Review of antibody Fv designs against a CopG family regulator

The binder covered a strand near the C-terminus of the target, a CopG family transcriptional regulator from Microbacteriaceae, along with the short tail after it. This surface ran from charged side chains into hydrophobic ones and offered an exposed backbone edge, which CDR-H3 lay along, with CDR-H1 and CDR-H2 beside it.

Target sequence: MAETDAPTKKNTGTVRLNVNLNADTANALKHIAEERQISVTEAVRRAVAVYDYIDSESRKGRRIQTSNQDREDIREFVMMG

Starting Fv: VH: QVQLVQSGAEVKKPGSSVKVSCKASGGSVRQLALSWVRQAPGQGLEWMGWIVPKGGYTNYAQKFQGRVIITADESSNTAYMELNSLKSEDTAVYYCAKILLEGFFVVPNYINEIFDIWGQGTMVTVSS VL: DIVLTQTPLSLPVSLGDQASISCRSSQSVVDSNGKNQLHWYLQKPGQSPKLLIYKASNRFSGVPDRFSGSGSGTDFTLKISRVEAEDLGVYFCSQSLSNYPVTFGAGTKLELK

Here is the predicted structure of the unmutated complex.
């Protein structure tokens, strides 16, 4: 008797993660949340999204830079590690 | 754990040059930020400059600008400090030191140098 | 350049004493993020310097809790609650404010009476 596939419910909502943060990181997240008027969870989402993109681009050999509005005064963020 | 091993002692005449090596182990020199600091006999410490090899950036103390060249060679995993036009007051122990990285990136020229790992030092004696 | 003045230059002690070393900067060493860029190193005889305290009060990994740092702005203190033989040597403060060249104090020699 062939087994029928049970409906698979994908959890597309939230995933709970338990992590230990040092005081400096925890305080930085609280500061970001306060300054931006967002939740700590949202601050984490934004930080991870930014890190993931920048890290991926750096691994491809791209240089990560900021500039003033005239695209002058270039500063490079040198990804370490 | 990163370790820094420096080249041996040197005796030089005034007007000559010296090139001190600093070999990294336990990590790639390309993934480090390094400074050179010297200590004249019985004296305090004097910062000379830093290098961020991955980005190809260097910065020199104004006192040494034009006389010092700091480089790194990824293939030998070694950093170098070359000091030209030596004078007797250049007699010192020369240290390479790793800059503590508190995050996953640096912005050159906005580095706050905290030296967490030091090489053993290289005595350079300049005498006629 | 930012000048760091250490006092005393020589500090004779007996083992078990409390020791206190001062570092005063010619201007504030607080960075744009509000962090004190003032650090302490120990150089034992015949050795290279080793990091003890960074950013005024943070003990580096492996540094015993008898070492503590305090202060802000221009005035900083390193304290050793009970001096041990392994603590003897020269203590240097250093500042590393990003717009200035790194500078060091002249050192304080901690030595037996």
């Amino acid at each position: 008797m062939a087994e029928t596939d049970a409906p698979t419910k994908k959890n597309t909502g939230t995933v709970r993660l338990n992590v230990n943060l040092n005081a400096d990181t925890a305080n930085a997240l609280k500061h970001i949340a306060e300054e931006r008027q967002i939740s700590v969870t949202e601050a984490v989402r934004r930080a991870v999204a930014v890190y993931d993109y920048i890290d991926s681009e750096s691994r491809k050999g791209r240089r990560i830079q900021t500039s003033n509005q005239d695209r002058e005064d270039i500063r490079e963020f040198v990804m370490m590690g | 754990q990163v370790q820094l091993v420096q080249s041996g002692a040197e005796v030089k005449k005034p007007g000559s040059s010296v090139k001190v090596s600093c070999k990294a182990s336990g990590g790639s020199v390309r993934q480090l930020a390094l400074s050179w600091v010297r200590q004249a006999p019985g004296q305090g410490l004097e910062w000379m400059g830093w290098i961020v090899p991955k980005g190809g950036y260097t910065n020199y103390a104004q006192k040494f600008q034009g006389r010092v060249i700091i480089t790194a060679d990824e293939s030998s995993n070694t950093a170098y400090m070359e000091l030209n036009s030596l004078k007797s007051e250049d007699t010192a122990v020369y240290y390479c030191a790793k800059i503590l990285l508190e995050g996953f990136f640096v912005v050159p020229n906005y580095i706050n140098e905290i030296f967490d790992i030091w090489g053993q030092g290289t005595m350079v004696t300049v005498s006629s | 350049d930012i000048v760091l003045t250490q006092t005393p230059l020589s500090l004779p002690v007996s083992l078990g004493d409390q020791a206190s070393i001062s570092c005063r900067s010619s201007q504030s060493v607080v960075d744009s993020n509000g962090k004190n860029q003032l650090h302490w190193y120990l150089q034992k005889p015949g050795q290279s310097p080793k990091l003890l305290i960074y950013k005024a009060s943070n003990r580096f990994s492996g540094v015993p809790d008898r070492f503590s740092g305090s202060g802000s702005g221009t005035d900083f203190t390193l304290k050793i609650s009970r001096v041990e033989a392994e603590d003897l040597g020269v203590y240097f403060c250093s500042q590393s404010l990003s717009n200035y060249p790194v500078t060091f104090g002249a050192g304080t020699k901690l030595e037996l009476k």

All structures and outcomes here were computed, so each verdict reflects a prediction and not a measured affinity. Numbering is sequential along each chain. Binder residues are marked VH or VL, and unmarked residues belong to the target. Each candidate was made from, and compared with, the best design so far, called the parent.

1. The first candidate had asparagine in place of VH Gln31, arginine in place of VH Lys54 and serine in place of VH Phe104. The old residues had hydrogen-bonded to the backbones of Gly81, Met79 and Met80, respectively; the lysine also lay against Val78, and the phenylalanine against Tyr51 and Met79. The candidate ranked worse. It could not be placed reliably on the target, so the cause remained open.

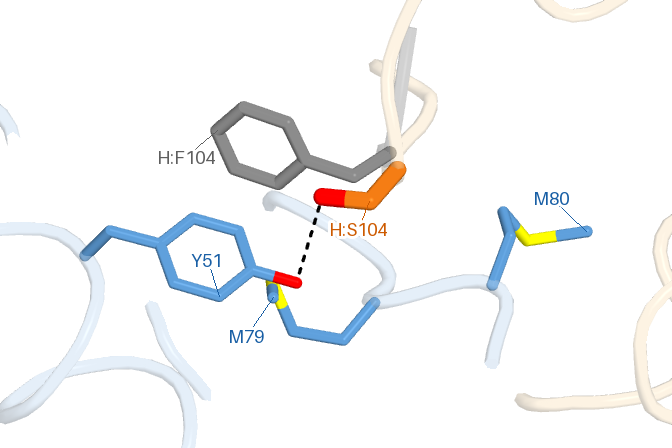
Serine in place of VH Phe104 near Tyr51, Met79 and Met80, with the old side chain gray, the new one orange and target residues blue. Each close-up shows one of several predicted models, with close polar atoms joined by dashes; the text counts only contacts that most of the models share.

2. Arginine went in place of both VH Tyr57 and VH Tyr110, tyrosine in place of VH Phe104 and threonine in place of VH Val107. The outgoing tyrosines had hydrogen-bonded to Glu76 and Arg75, respectively, while the phenylalanine touched Tyr51 and Met79 and the valine touched Phe77. The set was predicted to be harmful. No dependable model of the complex emerged to show why.

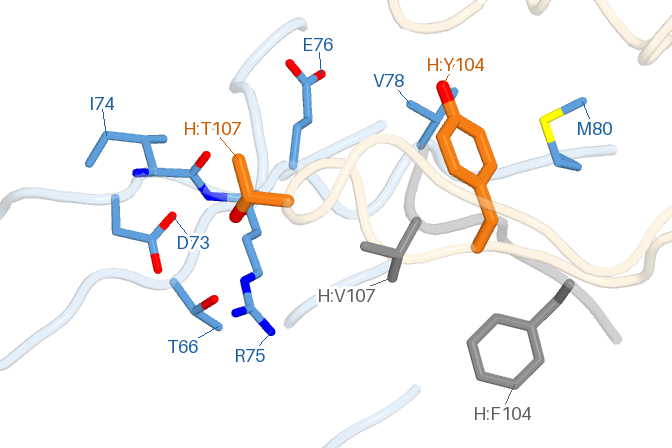
Tyrosine in place of VH Phe104 and threonine in place of VH Val107, overlaid on the parent's pose near Arg75, Val78 and Met80.

3. Isoleucine was put in place of both VH Phe105, which rested against Phe77 and Met79, and VH Val106, which paired with the Val78 backbone and touched Val78 and Met80. These mutations were predicted to diminish binding. The pose was uncertain, though a branched aliphatic side chain may have been a poor substitute for the broad aromatic ring.

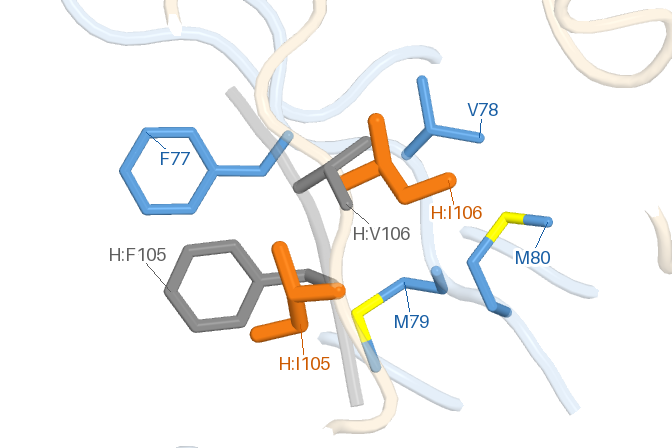
Isoleucine in place of VH Phe105 and VH Val106, beside Phe77 through Met80.

4. This candidate carried valine in place of VH Ala33, which grazed Met80, and glycine in place of VH Phe104, whose ring met Tyr51 and Met79. It ranked better and became the parent. The glycine kept the backbone hydrogen bond to Met80, and the valine still only grazed that residue. Elsewhere, VL Lys55 formed a salt bridge with Asp24, although VH Glu102 brought a like charge near that aspartate. The backbone pairing seemed to matter more than the ring, but neither mutation was tested alone.

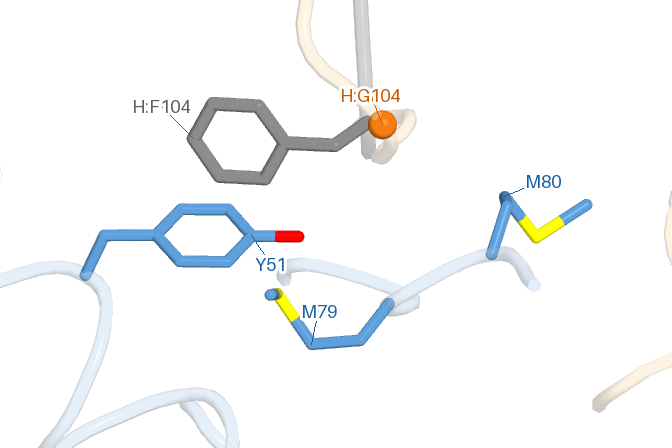
Glycine in place of VH Phe104, with Tyr51, Met79 and Met80.

5. Next came isoleucine in place of VH Val52, by now only brushing Val78 and Met80, and threonine in place of VH Pro108, which sat against Val78. The pair was predicted to be beneficial and was carried forward. The isoleucine packed against Val78, while the threonine hydrogen-bonded to the Glu76 backbone. Unlike proline, threonine has an amide hydrogen to donate, so longer strand pairing and fuller packing may both have contributed.

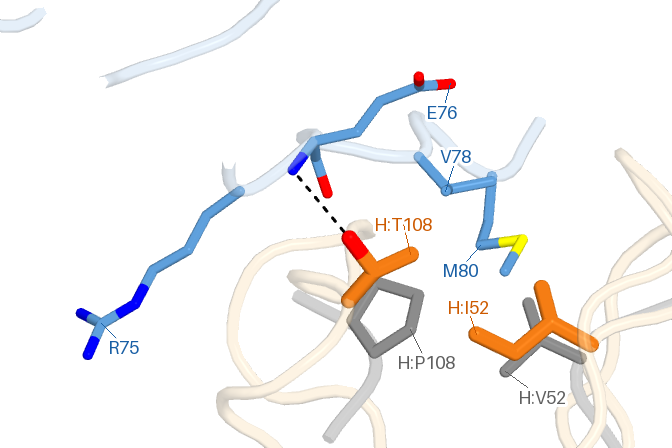
Threonine in place of VH Pro108 and isoleucine in place of VH Val52, near Glu76 and Val78.

6. Histidine was tried in place of VH Tyr57, with tyrosine in place of VH Val107. The old tyrosine had hydrogen-bonded to Arg63 and Glu76 and touched Val78; the valine had contacted Arg75 and Phe77. The result ranked far worse. The histidine kept a bond to Glu76, but the new tyrosine reached only Phe77. VH Asn109 settled against Arg75, and the Asp24 salt bridge disappeared. Possibly the loop, as it stood, could not seat the larger ring.

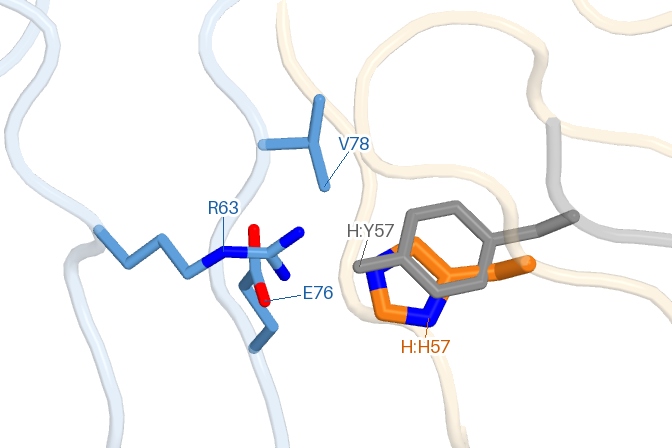
Histidine in place of VH Tyr57, with Arg63, Glu76 and Val78.

7. The mutations were tyrosine in place of VH Gly104 and isoleucine in place of both VH Phe105 and VH Thr108. The glycine and threonine had paired with the backbones of Met80 and Glu76, and the phenylalanine had covered Phe77 and Met79. Together they were predicted to be severely damaging. No trustworthy pose was found, perhaps because both ends of the paired segment and its hydrophobic packing changed at once.

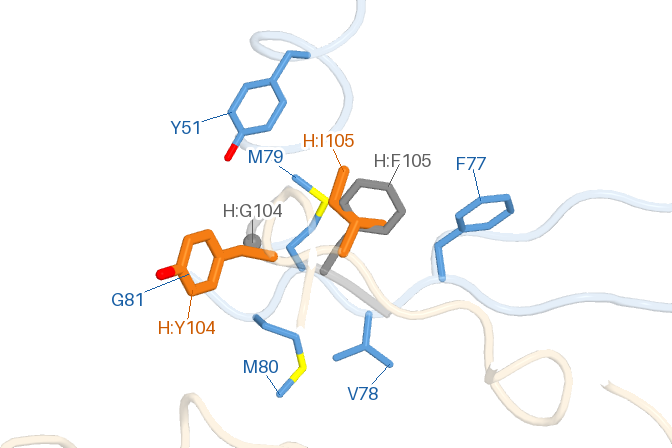
Isoleucine in place of VH Phe105 and tyrosine in place of VH Gly104, near Tyr51, Phe77 and Met79.

8. Histidine in place of VH Tyr57 and tyrosine in place of VH Val107 were combined with glycine in place of VH Asn109. The old tyrosine had engaged Arg63, Glu76 and Val78, the valine Arg75 and Phe77, while the asparagine skimmed Ile74 and Arg75. This combination was predicted to boost binding and became the parent. VH Tyr107 now hydrogen-bonded to Thr66 and lay across Thr66, Arg75, Glu76 and Phe77, and VH His57 bonded to Glu76. Only the glycine distinguished this from candidate 6. Since it hardly touched the target, it probably gave the loop the room or flexibility to seat the ring.

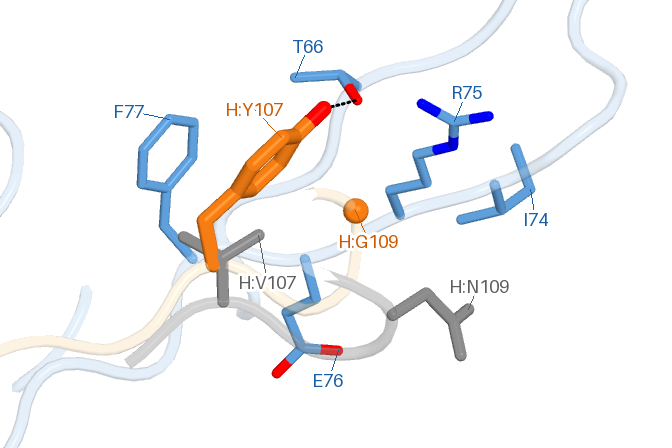
Tyrosine in place of VH Val107 and glycine in place of VH Asn109, near Thr66, Arg75 and Phe77.

9. Asparagine went in place of VH Gln31, leucine in place of VH Ile52, proline in place of VH Val106 and arginine in place of VH Gly109. The glutamine had bonded to Gly81, the isoleucine and valine had contacted Val78, and the glycine had grazed Arg75. The candidate ranked much worse and had no reliable pose. Proline's missing amide hydrogen could have broken the backbone pairing with Val78, though the other mutations could not be cleared.

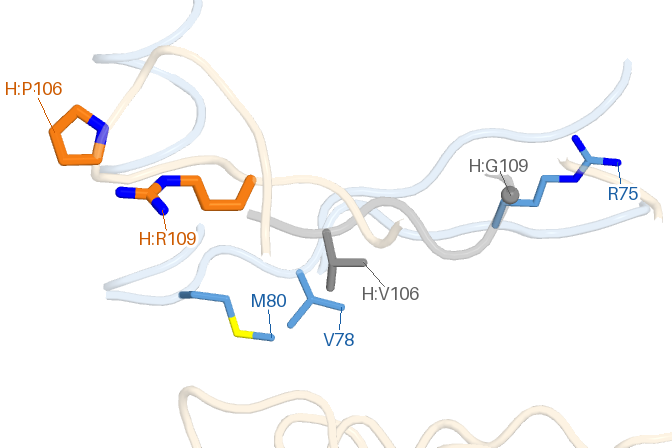
Arginine in place of VH Gly109 and proline in place of VH Val106, overlaid on the parent's pose near Arg75, Val78 and Met80.

10. This candidate had leucine in place of VH His57, histidine in place of VH Tyr107, and tyrosine in place of both VH Thr108 and VH Gly109. The old histidine and threonine had bonded to Glu76 and the old tyrosine to Thr66, with the glycine near Arg75. The set was predicted to be strongly deleterious. Its placement was uncertain; disruption of the polar contacts around Glu76 was one plausible cause.

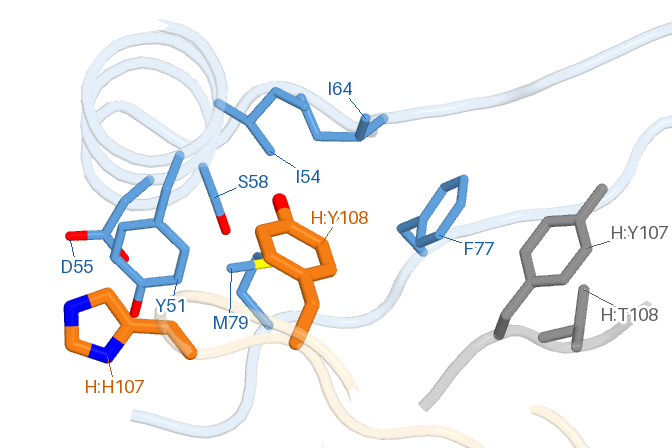
Tyrosine in place of VH Thr108 and histidine in place of VH Tyr107, overlaid on the parent's pose with Tyr51, Ser58, Phe77 and Met79.

11. Arginine was put in place of VH Gln31, valine in place of VH Leu101, leucine in place of VH Gly103 and glycine in place of VL Asn99. The glutamine had bonded to the Gly81 backbone and the old leucine had touched Met80; the others had no lasting target contact. The mutations were predicted to be advantageous and were kept. The arginine merely brushed Met80, but VH Val101 and VH Val33 both packed against it, and VH Gly104 gained a backbone bond to Gly81. The new leucine and glycine made no steady contact. A closer fit around the tail was a likely explanation, with no single mutation earning the credit.

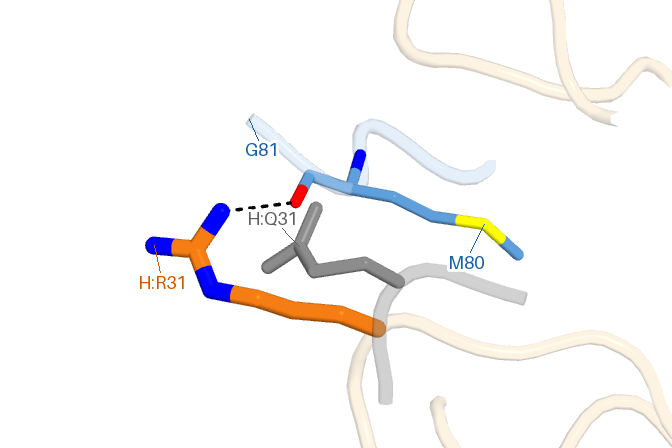
Arginine in place of VH Gln31, beside Met80 and Gly81.

12. Tyrosine in place of VH Arg31 came with tryptophan in place of VH Leu32 and valine in place of VH His57. The arginine and leucine had made glancing contact with Met80, and the histidine had bonded to Glu76. The candidate ranked worse. The tyrosine lay against Met80 and Gly81, but the tryptophan added little and the valine lost hold of Glu76. That loss, along with those of the VH Val33 packing and the Gly81 backbone bond, may have outweighed the gain.

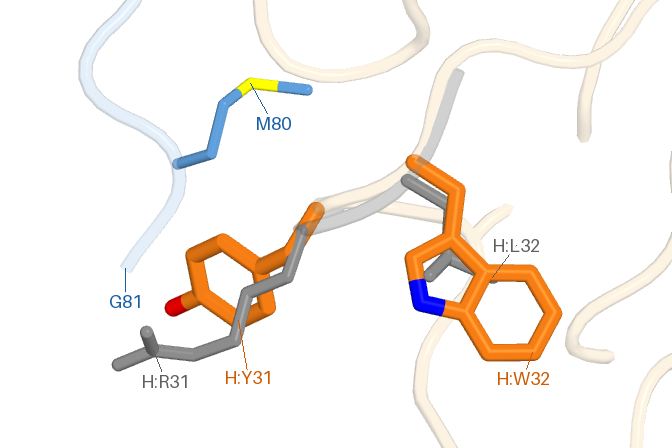
Tyrosine in place of VH Arg31 and tryptophan in place of VH Leu32, beside Met80 and Gly81.

13. Phenylalanine went in place of VH Val101, isoleucine in place of VH Tyr107 and arginine in place of VH Gly109. The valine had met Met80, the tyrosine had spanned Thr66 and Arg75 through Phe77, and the glycine had skimmed Arg75. Predicted binding diminished sharply. The arginine formed a salt bridge with Asp73, but the isoleucine reached only Arg75 and Phe77. The phenylalanine touched Met80 while VH Val33 and VH Val106 lost it, which suggested crowding.

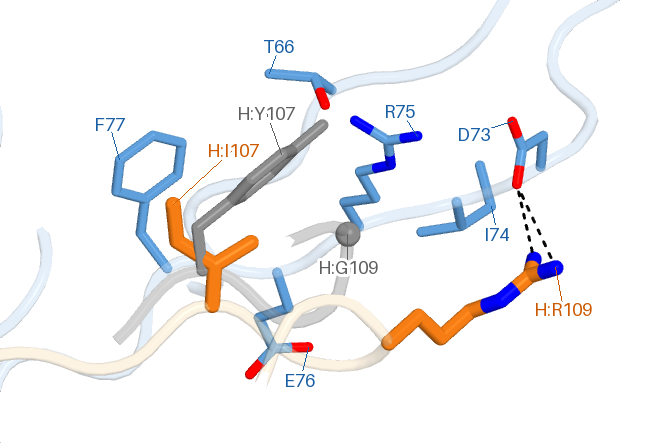
Isoleucine in place of VH Tyr107 and arginine in place of VH Gly109, near Thr66, Asp73, Arg75 and Phe77.

14. The candidate carried leucine in place of VH Gly55, proline in place of VH Val101, leucine in place of VH Phe105 and serine in place of VH Gly109. In that order, the old residues had bonded through the backbone to Arg63, touched Met80, covered Phe77 and Met79, and grazed Arg75. It ranked far below the parent and gave no credible pose. Removing glycines while adding a proline may have distorted the loops.

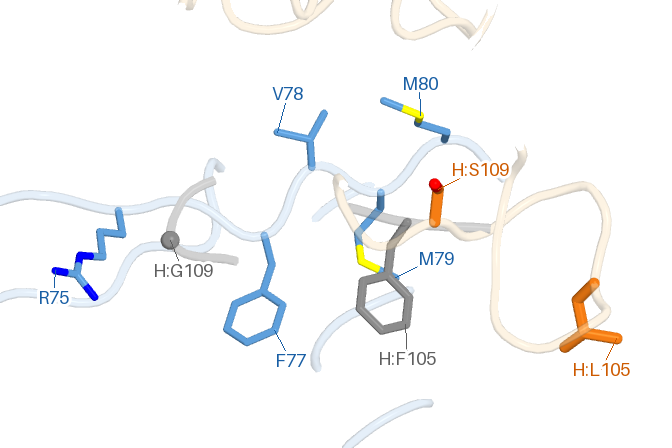
Leucine in place of VH Phe105 and serine in place of VH Gly109, overlaid on the parent's pose near Arg75, Phe77 and Met79.

15. Isoleucine was tried in place of VH Val106, which contacted Val78 and Met80, and serine in place of VH Tyr107, which spanned Thr66 and Arg75 through Phe77. The pair was predicted to be very harmful. The isoleucine kept its backbone bond and Met80 contact but stopped packing against Val78, and VH Val101 lost Met80. The serine scarcely reached Glu76 and Phe77, and was probably too small to stand in for the ring.

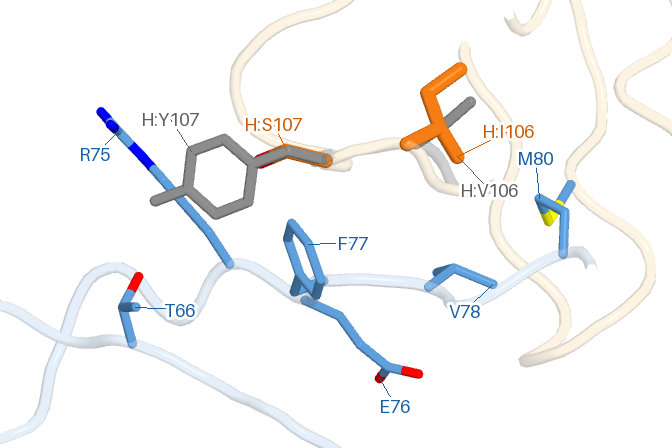
Isoleucine in place of VH Val106 and serine in place of VH Tyr107, with Thr66, Phe77, Val78 and Met80.

16. Tyrosine was put in place of both VH Ile52, which lay against Val78, and VH Phe105, which lay against Phe77 and Met79. This ranked much worse. The complex could not be modelled with confidence, but extra bulk and hydroxyl groups may have suited these hydrophobic contacts poorly.

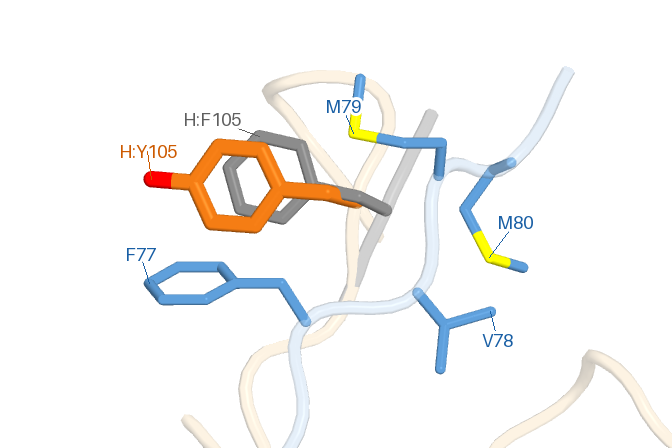
Tyrosine in place of VH Phe105, beside Phe77 through Met80.

17. Phenylalanine went in place of VH Tyr107, the hydrogen-bond partner of Thr66, and serine in place of VH Thr108, the partner of the Glu76 backbone. The mutations were predicted to be highly damaging. The serine kept the threonine's contacts and the ring kept its packing, but the Thr66 bond vanished, and VH Val33, VH Val101 and VH Val106 all lost Met80. The missing tyrosine hydroxyl was a reasonable suspect, although the local contacts did not explain the distant losses.

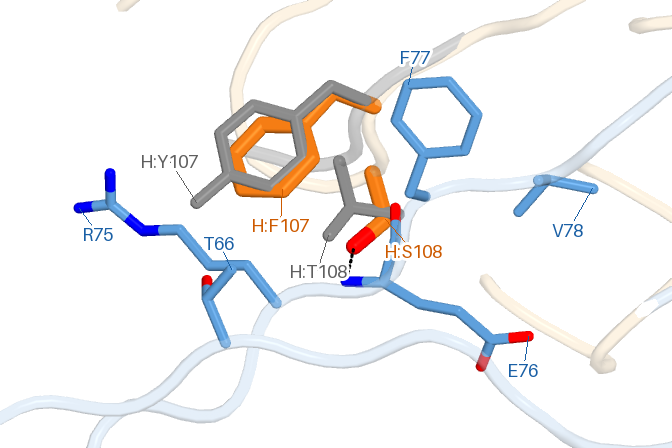
Phenylalanine in place of VH Tyr107 and serine in place of VH Thr108, near Thr66, Glu76 and Phe77.

18. This candidate had phenylalanine in place of VH Arg31, proline in place of VH Val33, leucine in place of VH Gly55 and lysine in place of VH Gly109. The arginine had brushed Met80 and the valine had packed against it, while the glycines had bonded to Arg63 and grazed Arg75, respectively. It ranked far worse, with no dependable pose. As in candidate 14, lost glycines and a new proline may have strained the loops.

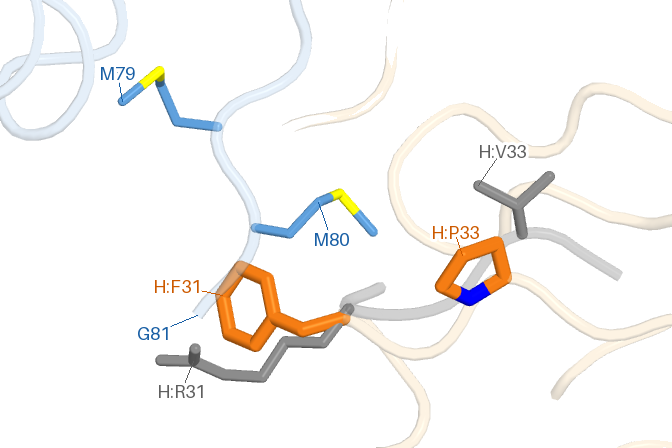
Phenylalanine in place of VH Arg31 and proline in place of VH Val33, near Met79, Met80 and Gly81.

The best design was candidate 11, which also inherited the mutations of candidates 4, 5 and 8. It ranked far better than the starting Fv, and its interface was predicted with confidence.

Final Fv: VH: QVQLVQSGAEVKKPGSSVKVSCKASGGSVRRLVLSWVRQAPGQGLEWMGWIIPKGGHTNYAQKFQGRVIITADESSNTAYMELNSLKSEDTAVYYCAKILVELGFVYTGYINEIFDIWGQGTMVTVSS VL: DIVLTQTPLSLPVSLGDQASISCRSSQSVVDSNGKNQLHWYLQKPGQSPKLLIYKASNRFSGVPDRFSGSGSGTDFTLKISRVEAEDLGVYFCSQSLSGYPVTFGAGTKLELK

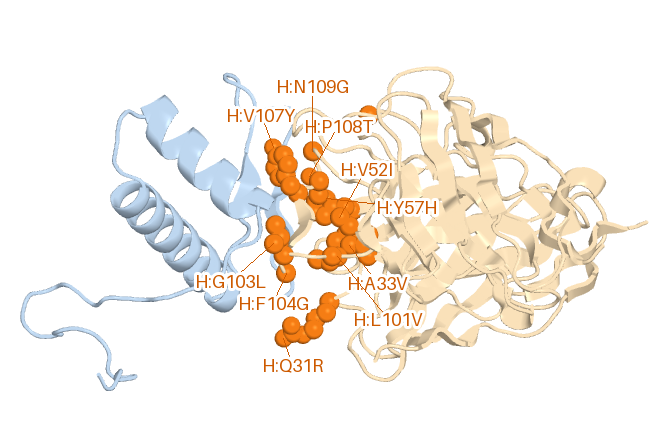
The final complex, with the target pale blue, the binder pale orange and side chains that differ from the start as orange spheres.

The predictions favored a CDR-H3 that paired with the target's backbone: VH Gly104 with Met80 and Gly81, VH Val106 with Val78, and VH Thr108 with Glu76. Along that segment they favored phenylalanine at VH 105 over Phe77 and Met79, and tyrosine at VH 107 reaching Thr66, provided that glycine accompanied it at VH 109. Compact aliphatic side chains suited the hydrophobic end, with valines at VH 33, 101 and 106 around Met80 and isoleucine at VH 52 against Val78. Polar contacts completed the modelled site: VH His57 with Glu76, VH Lys54 with the Met79 backbone, the VH Gly55 backbone with Arg63, and VL Lys35 with Asp24.

The predictions went against candidates that replaced VH Phe105, disturbed the VH Tyr107 and VH Gly109 pair, put aromatic rings at VH 52 or 101, or introduced proline at contact positions. Because these mutations came in groups, each warning is less certain for an individual residue than for the combination tested.